A minibinder for a putative restriction endonuclease domain-containing protein

The target is a putative restriction endonuclease domain-containing protein from Pseudomonadota.

Target sequence: MADPQPAGMTAEAYLAWEAEQPLKHEFVAGEIFAMGGASDRHVTVTLNVASALRQQLRGGGCRTYMADMKVRVAAADAFFYPDVLVTCDPADHQRSQHKEAPCLVVEVLSPSTAAYDRGAKFAAYRKLPSLREYLLIDPEIGSLELYRADGQGHWVLYPHEAHEEVVLASLEARLIGAEVFEDAPPGPEPR

Starting binder sequence: MTEEEMEEIGRPDMIVFSDDKVRFFVKDENGEDQLVYEMPAKDFGPNIIAVLLKLPSKLKEER

None of these binders has been made or assayed, so every structure and outcome is a computed prediction.

The first variant changes binder proline 12 and isoleucine 15 to leucine. Pro12, in a loop, grazes target Pro159, while Ile15, in the first strand, lies against target Leu157 and shares a backbone hydrogen bond with it. The variant is a poorer predicted binder than the starting design, which remains the baseline. It has no reliably modelled placement on the target. Losing rigid proline or strand-favoring isoleucine may loosen this segment, but their effects cannot be separated.

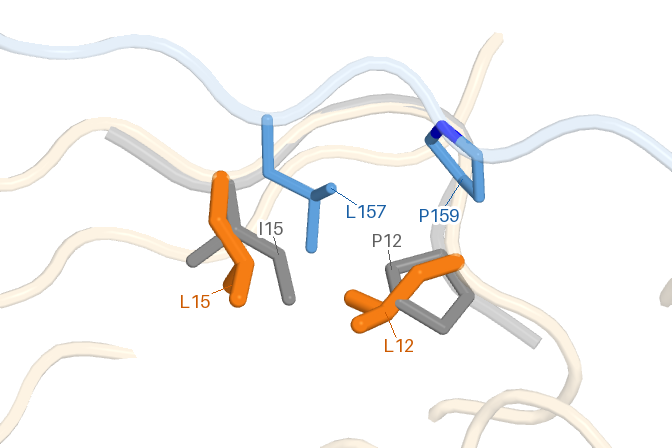
Proline 12 and isoleucine 15 to leucine, near target Leu157 and Pro159, with old side chains gray, new ones orange and target residues blue. These views use one predicted model apiece and draw its polar contacts as dashes; only those that persist from model to model count as bonds in the text.

The next edit is serine 18 to alanine, at a binder loop position that rests against target His154. The variant underperforms in silico and is dropped. Alanine only brushes the histidine, and it lacks a hydroxyl that may be useful beside this polar ring.

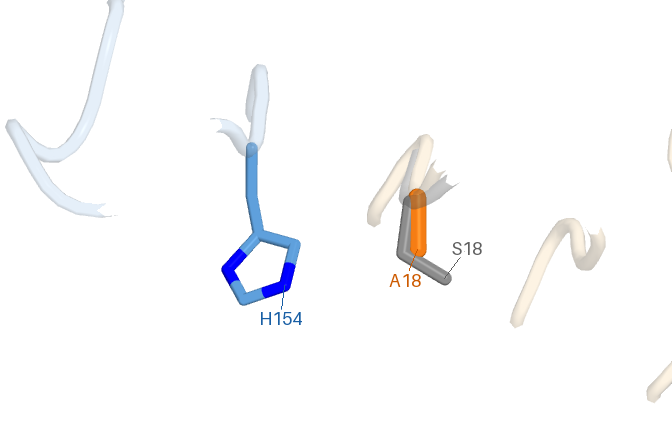
Serine 18 to alanine, beside target His154.

In the binder's first strand, phenylalanine 17 to tyrosine alters a residue that contacts target Tyr147 and Trp155 and pairs with the backbone of the latter. This variant scores below the baseline and is not kept. Its position on the target is uncertain, so no contact explains the effect of the added hydroxyl.

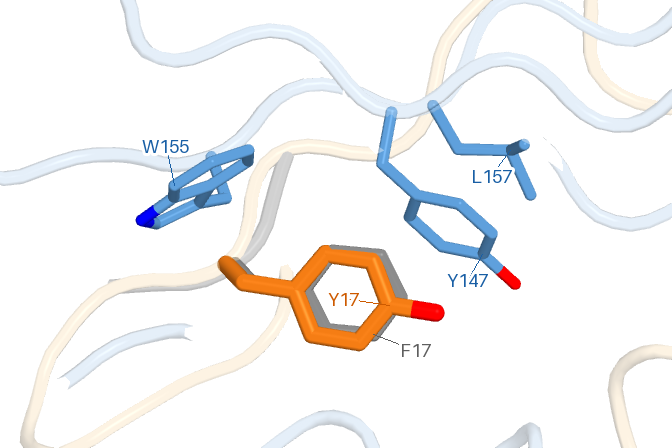
Phenylalanine 17 to tyrosine, with target Tyr147, Trp155 and Leu157.

Methionine 14 to lysine comes together with lysine 54 to arginine. In the binder's first strand, Met14 lies across target Val156 and Tyr158, and in its second helix, Lys54 meets target Ile141. The modelled interface improves, and both edits enter the baseline. Each new residue keeps its predecessor's contacts, and Arg54 adds a salt bridge to target Glu140. Arginine's longer reach may supply the gain while the hydrocarbon stem of Lys14 stands in for methionine, though neither edit is tried alone.

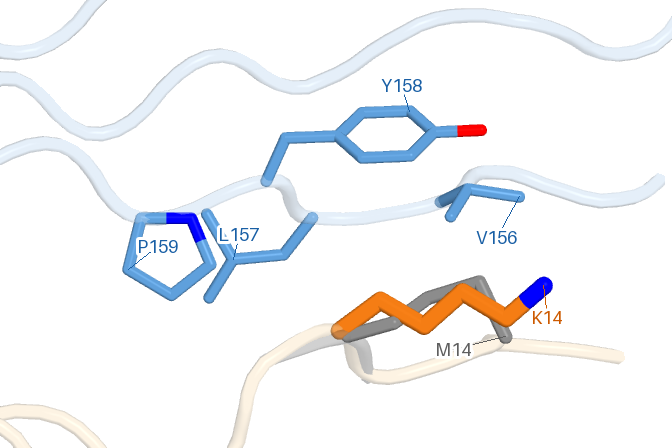
Methionine 14 to lysine, with target Val156, Leu157, Tyr158 and Pro159.

Glycine 45 to methionine adds a side chain in the loop just before the binder's second helix, where the glycine has no lasting contact with the target. The result is a far better predicted binder and becomes the baseline. Met45 finds no steady partner on the target either, so contacts do not explain the gain. Replacing a flexible glycine may help hold the helix in position.

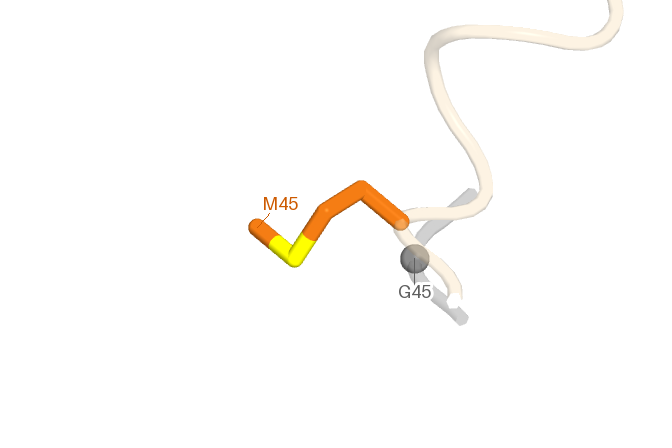
Glycine 45 to methionine, with no target residue near enough to draw.

Three binder loop edits follow: serine 18 to alanine, aspartate 19 to proline and lysine 42 to serine. Of the old residues, only Ser18 consistently touches the target, at His154. The combination is predicted to be harmless but no advance, and the baseline stands. Ala18 now sits against His154, Pro19 skims target Gly153 and His154, and Ser42 has no regular partner, while binder Arg54 loses its bridge to target Glu140. The accompanying edits or the altered baseline may offset the cost that alanine carries alone.

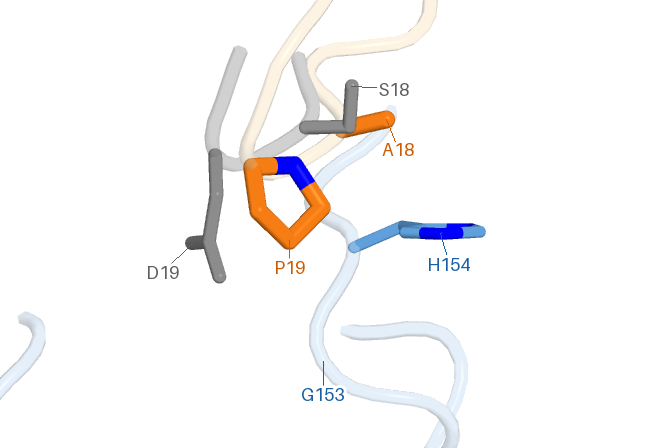
Serine 18 to alanine and aspartate 19 to proline, near target Gly153 and His154.

Another variant combines arginine 11 to lysine, alanine 50 to leucine and lysine 60 to isoleucine. Binder loop residue Arg11 lies against target Glu161 in a salt bridge, Ala50 in the second helix lightly touches target Arg118 and Ile141, and Lys60 in the tail has no stable target contact. The modelled interface deteriorates sharply, and the edits are discarded. Lys11 keeps the salt bridge and meets target Pro159, Leu50 presses on Arg118, and Ile60 stays unengaged. Binder Arg54 again parts from target Glu140, but the preceding variant tolerates that loss. Crowding by leucine or the loss of arginine's broad hydrogen-bonding group may matter more.

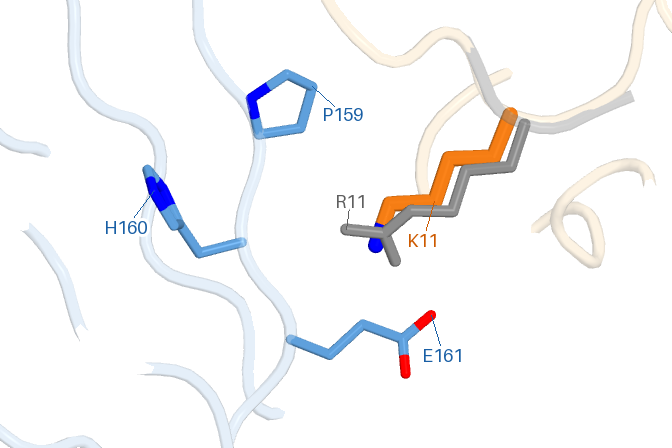
Arginine 11 to lysine, with target Pro159, His160 and Glu161.

Isoleucine 49 to threonine is paired with leucine 59 to glutamate. From the binder's second helix, Ile49 contacts target Arg118 and Leu157, whereas Leu59 in the tail has no steady target partner. The pair scores far below the baseline and is set aside. Thr49 still reaches Arg118 but loses Leu157, and Glu59 gains no contact. A smaller, more polar side chain probably covers the target leucine less well, although the tail edit may contribute.

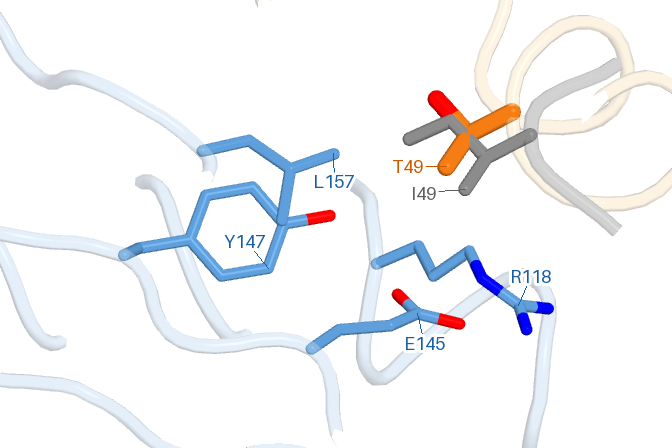
Isoleucine 49 to threonine, among target Arg118, Glu145, Tyr147 and Leu157.

Aspartate 19 to proline is now tried alone, at a binder loop position with no persistent target contact. Predicted binding is about the same, and the edit is not adopted. Pro19 brushes target Gly153 and His154, while binder Ser18 no longer nestles against His154. These small changes may cancel out or simply matter little.

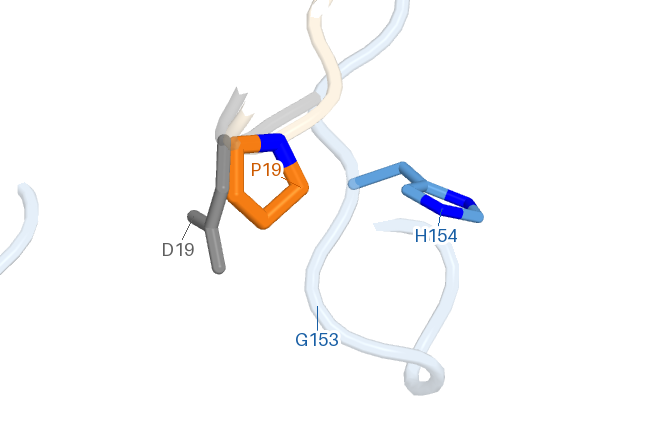
Aspartate 19 to proline, near target Gly153 and His154.

The next variant joins aspartate 19 to proline with aspartate 13 to serine and asparagine 47 to glutamate. Asp13, in the binder's first strand, grazes target Leu157, Tyr158 and Pro159. Neither Asp19 nor Asn47, in the second helix, steadily engages the target. This combination outperforms the baseline in silico, and all three edits are carried forward. Ser13 keeps the same faint contacts, Pro19 shifts the loop's contacts as before, and Glu47 just reaches target Ala115. Since proline alone is neutral, the gain probably involves one or both of the other edits, but such light contacts do not explain it.

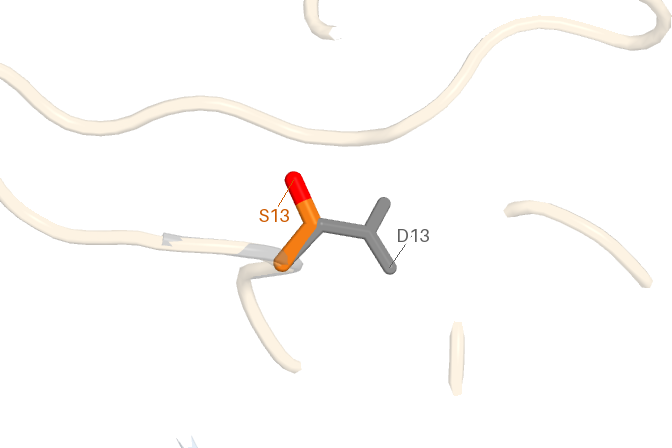
Aspartate 13 to serine, with no target residue within drawing distance.

Isoleucine 15 to methionine is combined with alanine 50 to tryptophan. Binder Ile15 holds target Leu157 through packing and a backbone hydrogen bond, and binder Ala50 only skims target Arg118. Together the edits are predicted to be harmful, and neither is kept. Both new residues preserve those contacts, so tryptophan's bulk buys no closer fit. Elsewhere, binder Arg11 loses a hydrogen bond to the backbone of target His160, and binder Arg54 switches its salt bridge from target Glu140 to Asp138. The binder may be seated a little differently.

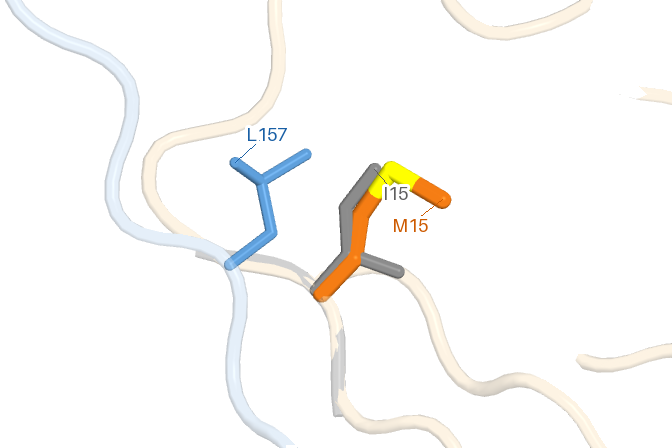
Isoleucine 15 to methionine, beside target Leu157.

Phenylalanine 17 to tyrosine returns on the current baseline, where binder Phe17 still contacts target Tyr147 and Trp155 and bonds to the Trp155 backbone. This time the variant scores about level with the baseline, which is retained. Tyr17 preserves all these interactions, and binder Arg11 settles against target Glu161. The hydroxyl evidently can fit, so its earlier cost seems to depend on the rest of the binder.

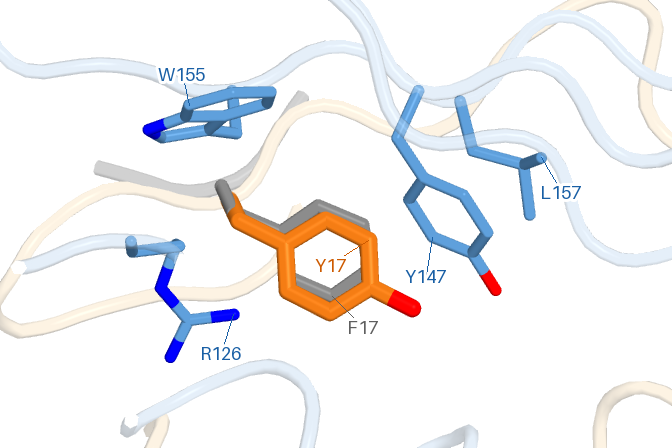
Phenylalanine 17 to tyrosine, with target Arg126, Tyr147, Trp155 and Leu157.

In and near the binder's first strand, a variant changes arginine 11 to leucine, lysine 14 to isoleucine and isoleucine 15 to tryptophan. Arg11 bonds to target Glu161 and the His160 backbone, Lys14 covers target Val156 and Tyr158, and Ile15 pairs with target Leu157. This is a much poorer predicted binder, and the baseline holds. Leu11 trades both polar bonds for contact with target Pro159, while Ile14 and Trp15 keep the old partners. Binder Phe17 and Glu47 gain packing with target Leu157 and Ala115, respectively, but binder Ile49 loses Leu157 and binder Leu53 loses Pro159. The missing charge may be costly, and tryptophan may wedge the helix away.

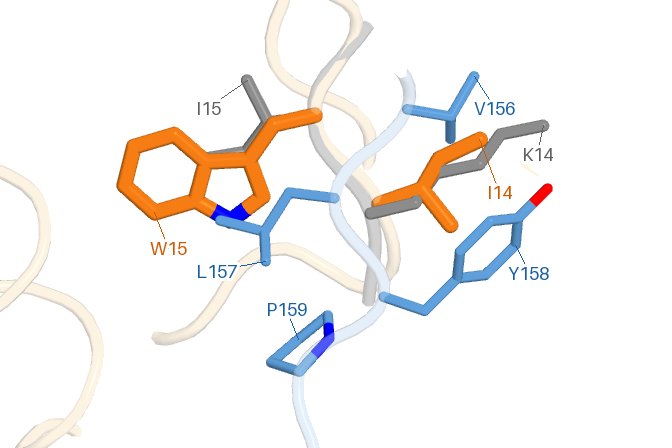
Lysine 14 to isoleucine and isoleucine 15 to tryptophan, along target Val156, Leu157, Tyr158 and Pro159.

Arginine 11 to serine accompanies isoleucine 49 to aspartate. Binder Arg11 supplies the polar links to target His160 and Glu161, and binder Ile49 leans on target Arg118 and Leu157. The variant underperforms heavily in silico and is dropped. No dependable bound arrangement emerges. Removing a salt bridge and putting a charge against a hydrophobic leucine are both plausible causes.

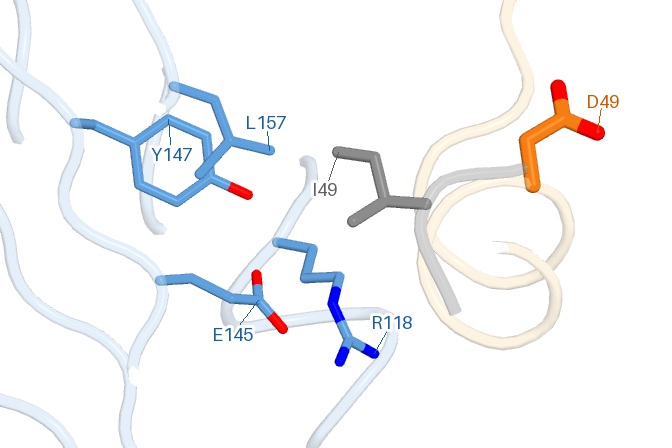
Isoleucine 49 to aspartate, overlaid on the baseline's pose, with target Arg118, Glu145, Tyr147 and Leu157.

Phenylalanine 17 to arginine is tried with leucine 53 to isoleucine. Binder Phe17 sits against target Tyr147 and Trp155, and Leu53, in the second helix, against target Glu145 and Pro159. The pair is predicted to be very harmful and is not retained. Arg17 keeps the backbone bond and both touches and hydrogen-bonds to Tyr147, but it loses the packing with Trp155 and brings a positive charge close to target Arg126. Ile53 keeps the old contacts and adds target Ile141. Binder Pro46, Ile49 and Arg54 lose their links to target Gly119, Arg118 and Glu140, respectively. Charge repulsion and lost aromatic contact are likely causes, though isoleucine may also disturb the helix.

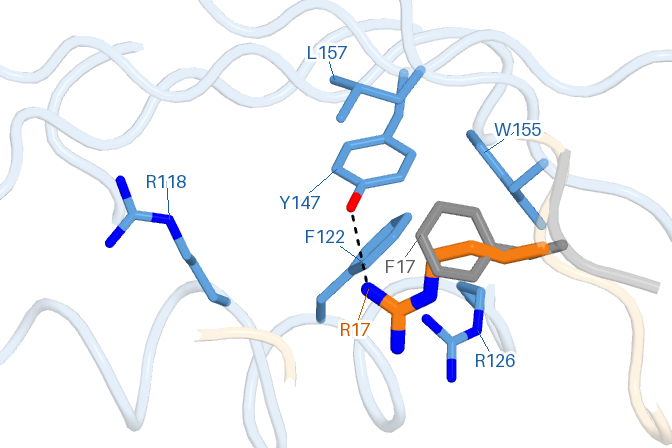
Phenylalanine 17 to arginine, among target Arg118, Phe122, Arg126, Tyr147, Trp155 and Leu157.

The best design carries methionine 14 to lysine, lysine 54 to arginine, glycine 45 to methionine, aspartate 13 to serine, aspartate 19 to proline and asparagine 47 to glutamate. It is a far better predicted binder than the start, with a confidently modelled interface.

Final binder sequence: MTEEEMEEIGRPSKIVFSPDKVRFFVKDENGEDQLVYEMPAKDFMPEIIAVLLRLPSKLKEER

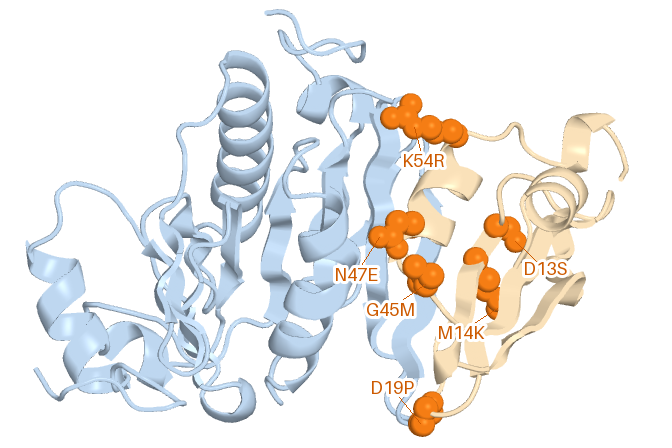
The final complex, with the target pale blue, the binder pale orange and side chains that differ from the start as orange spheres.

For this target, the predictions favor a binder strand whose positions 15 and 17 pair with the backbone of target Leu157 and Trp155. Isoleucine suits position 15, and an aromatic ring, most dependably phenylalanine, suits position 17. Binder Lys14 and Val16 lay hydrocarbon along target His154, Val156 and Tyr158, while binder Ser18 hydrogen-bonds to His154. Alongside the strand, the helix presents nonpolar Pro46, Ile49 and Leu53 to target Arg118, Gly119, Glu145, Leu157 and Pro159. Arginines at binder positions 11 and 54 complement target Glu161 and Glu140, and methionine is strongly preferred to glycine at 45 despite having no steady target contact.

The predictions weigh against a positive charge at binder position 17, a small polar or acidic residue at 49, extra bulk at 50, and replacing Arg11 or Ile15. Each of these cautions rests on variants with several edits, so the share owed to any one position remains an inference.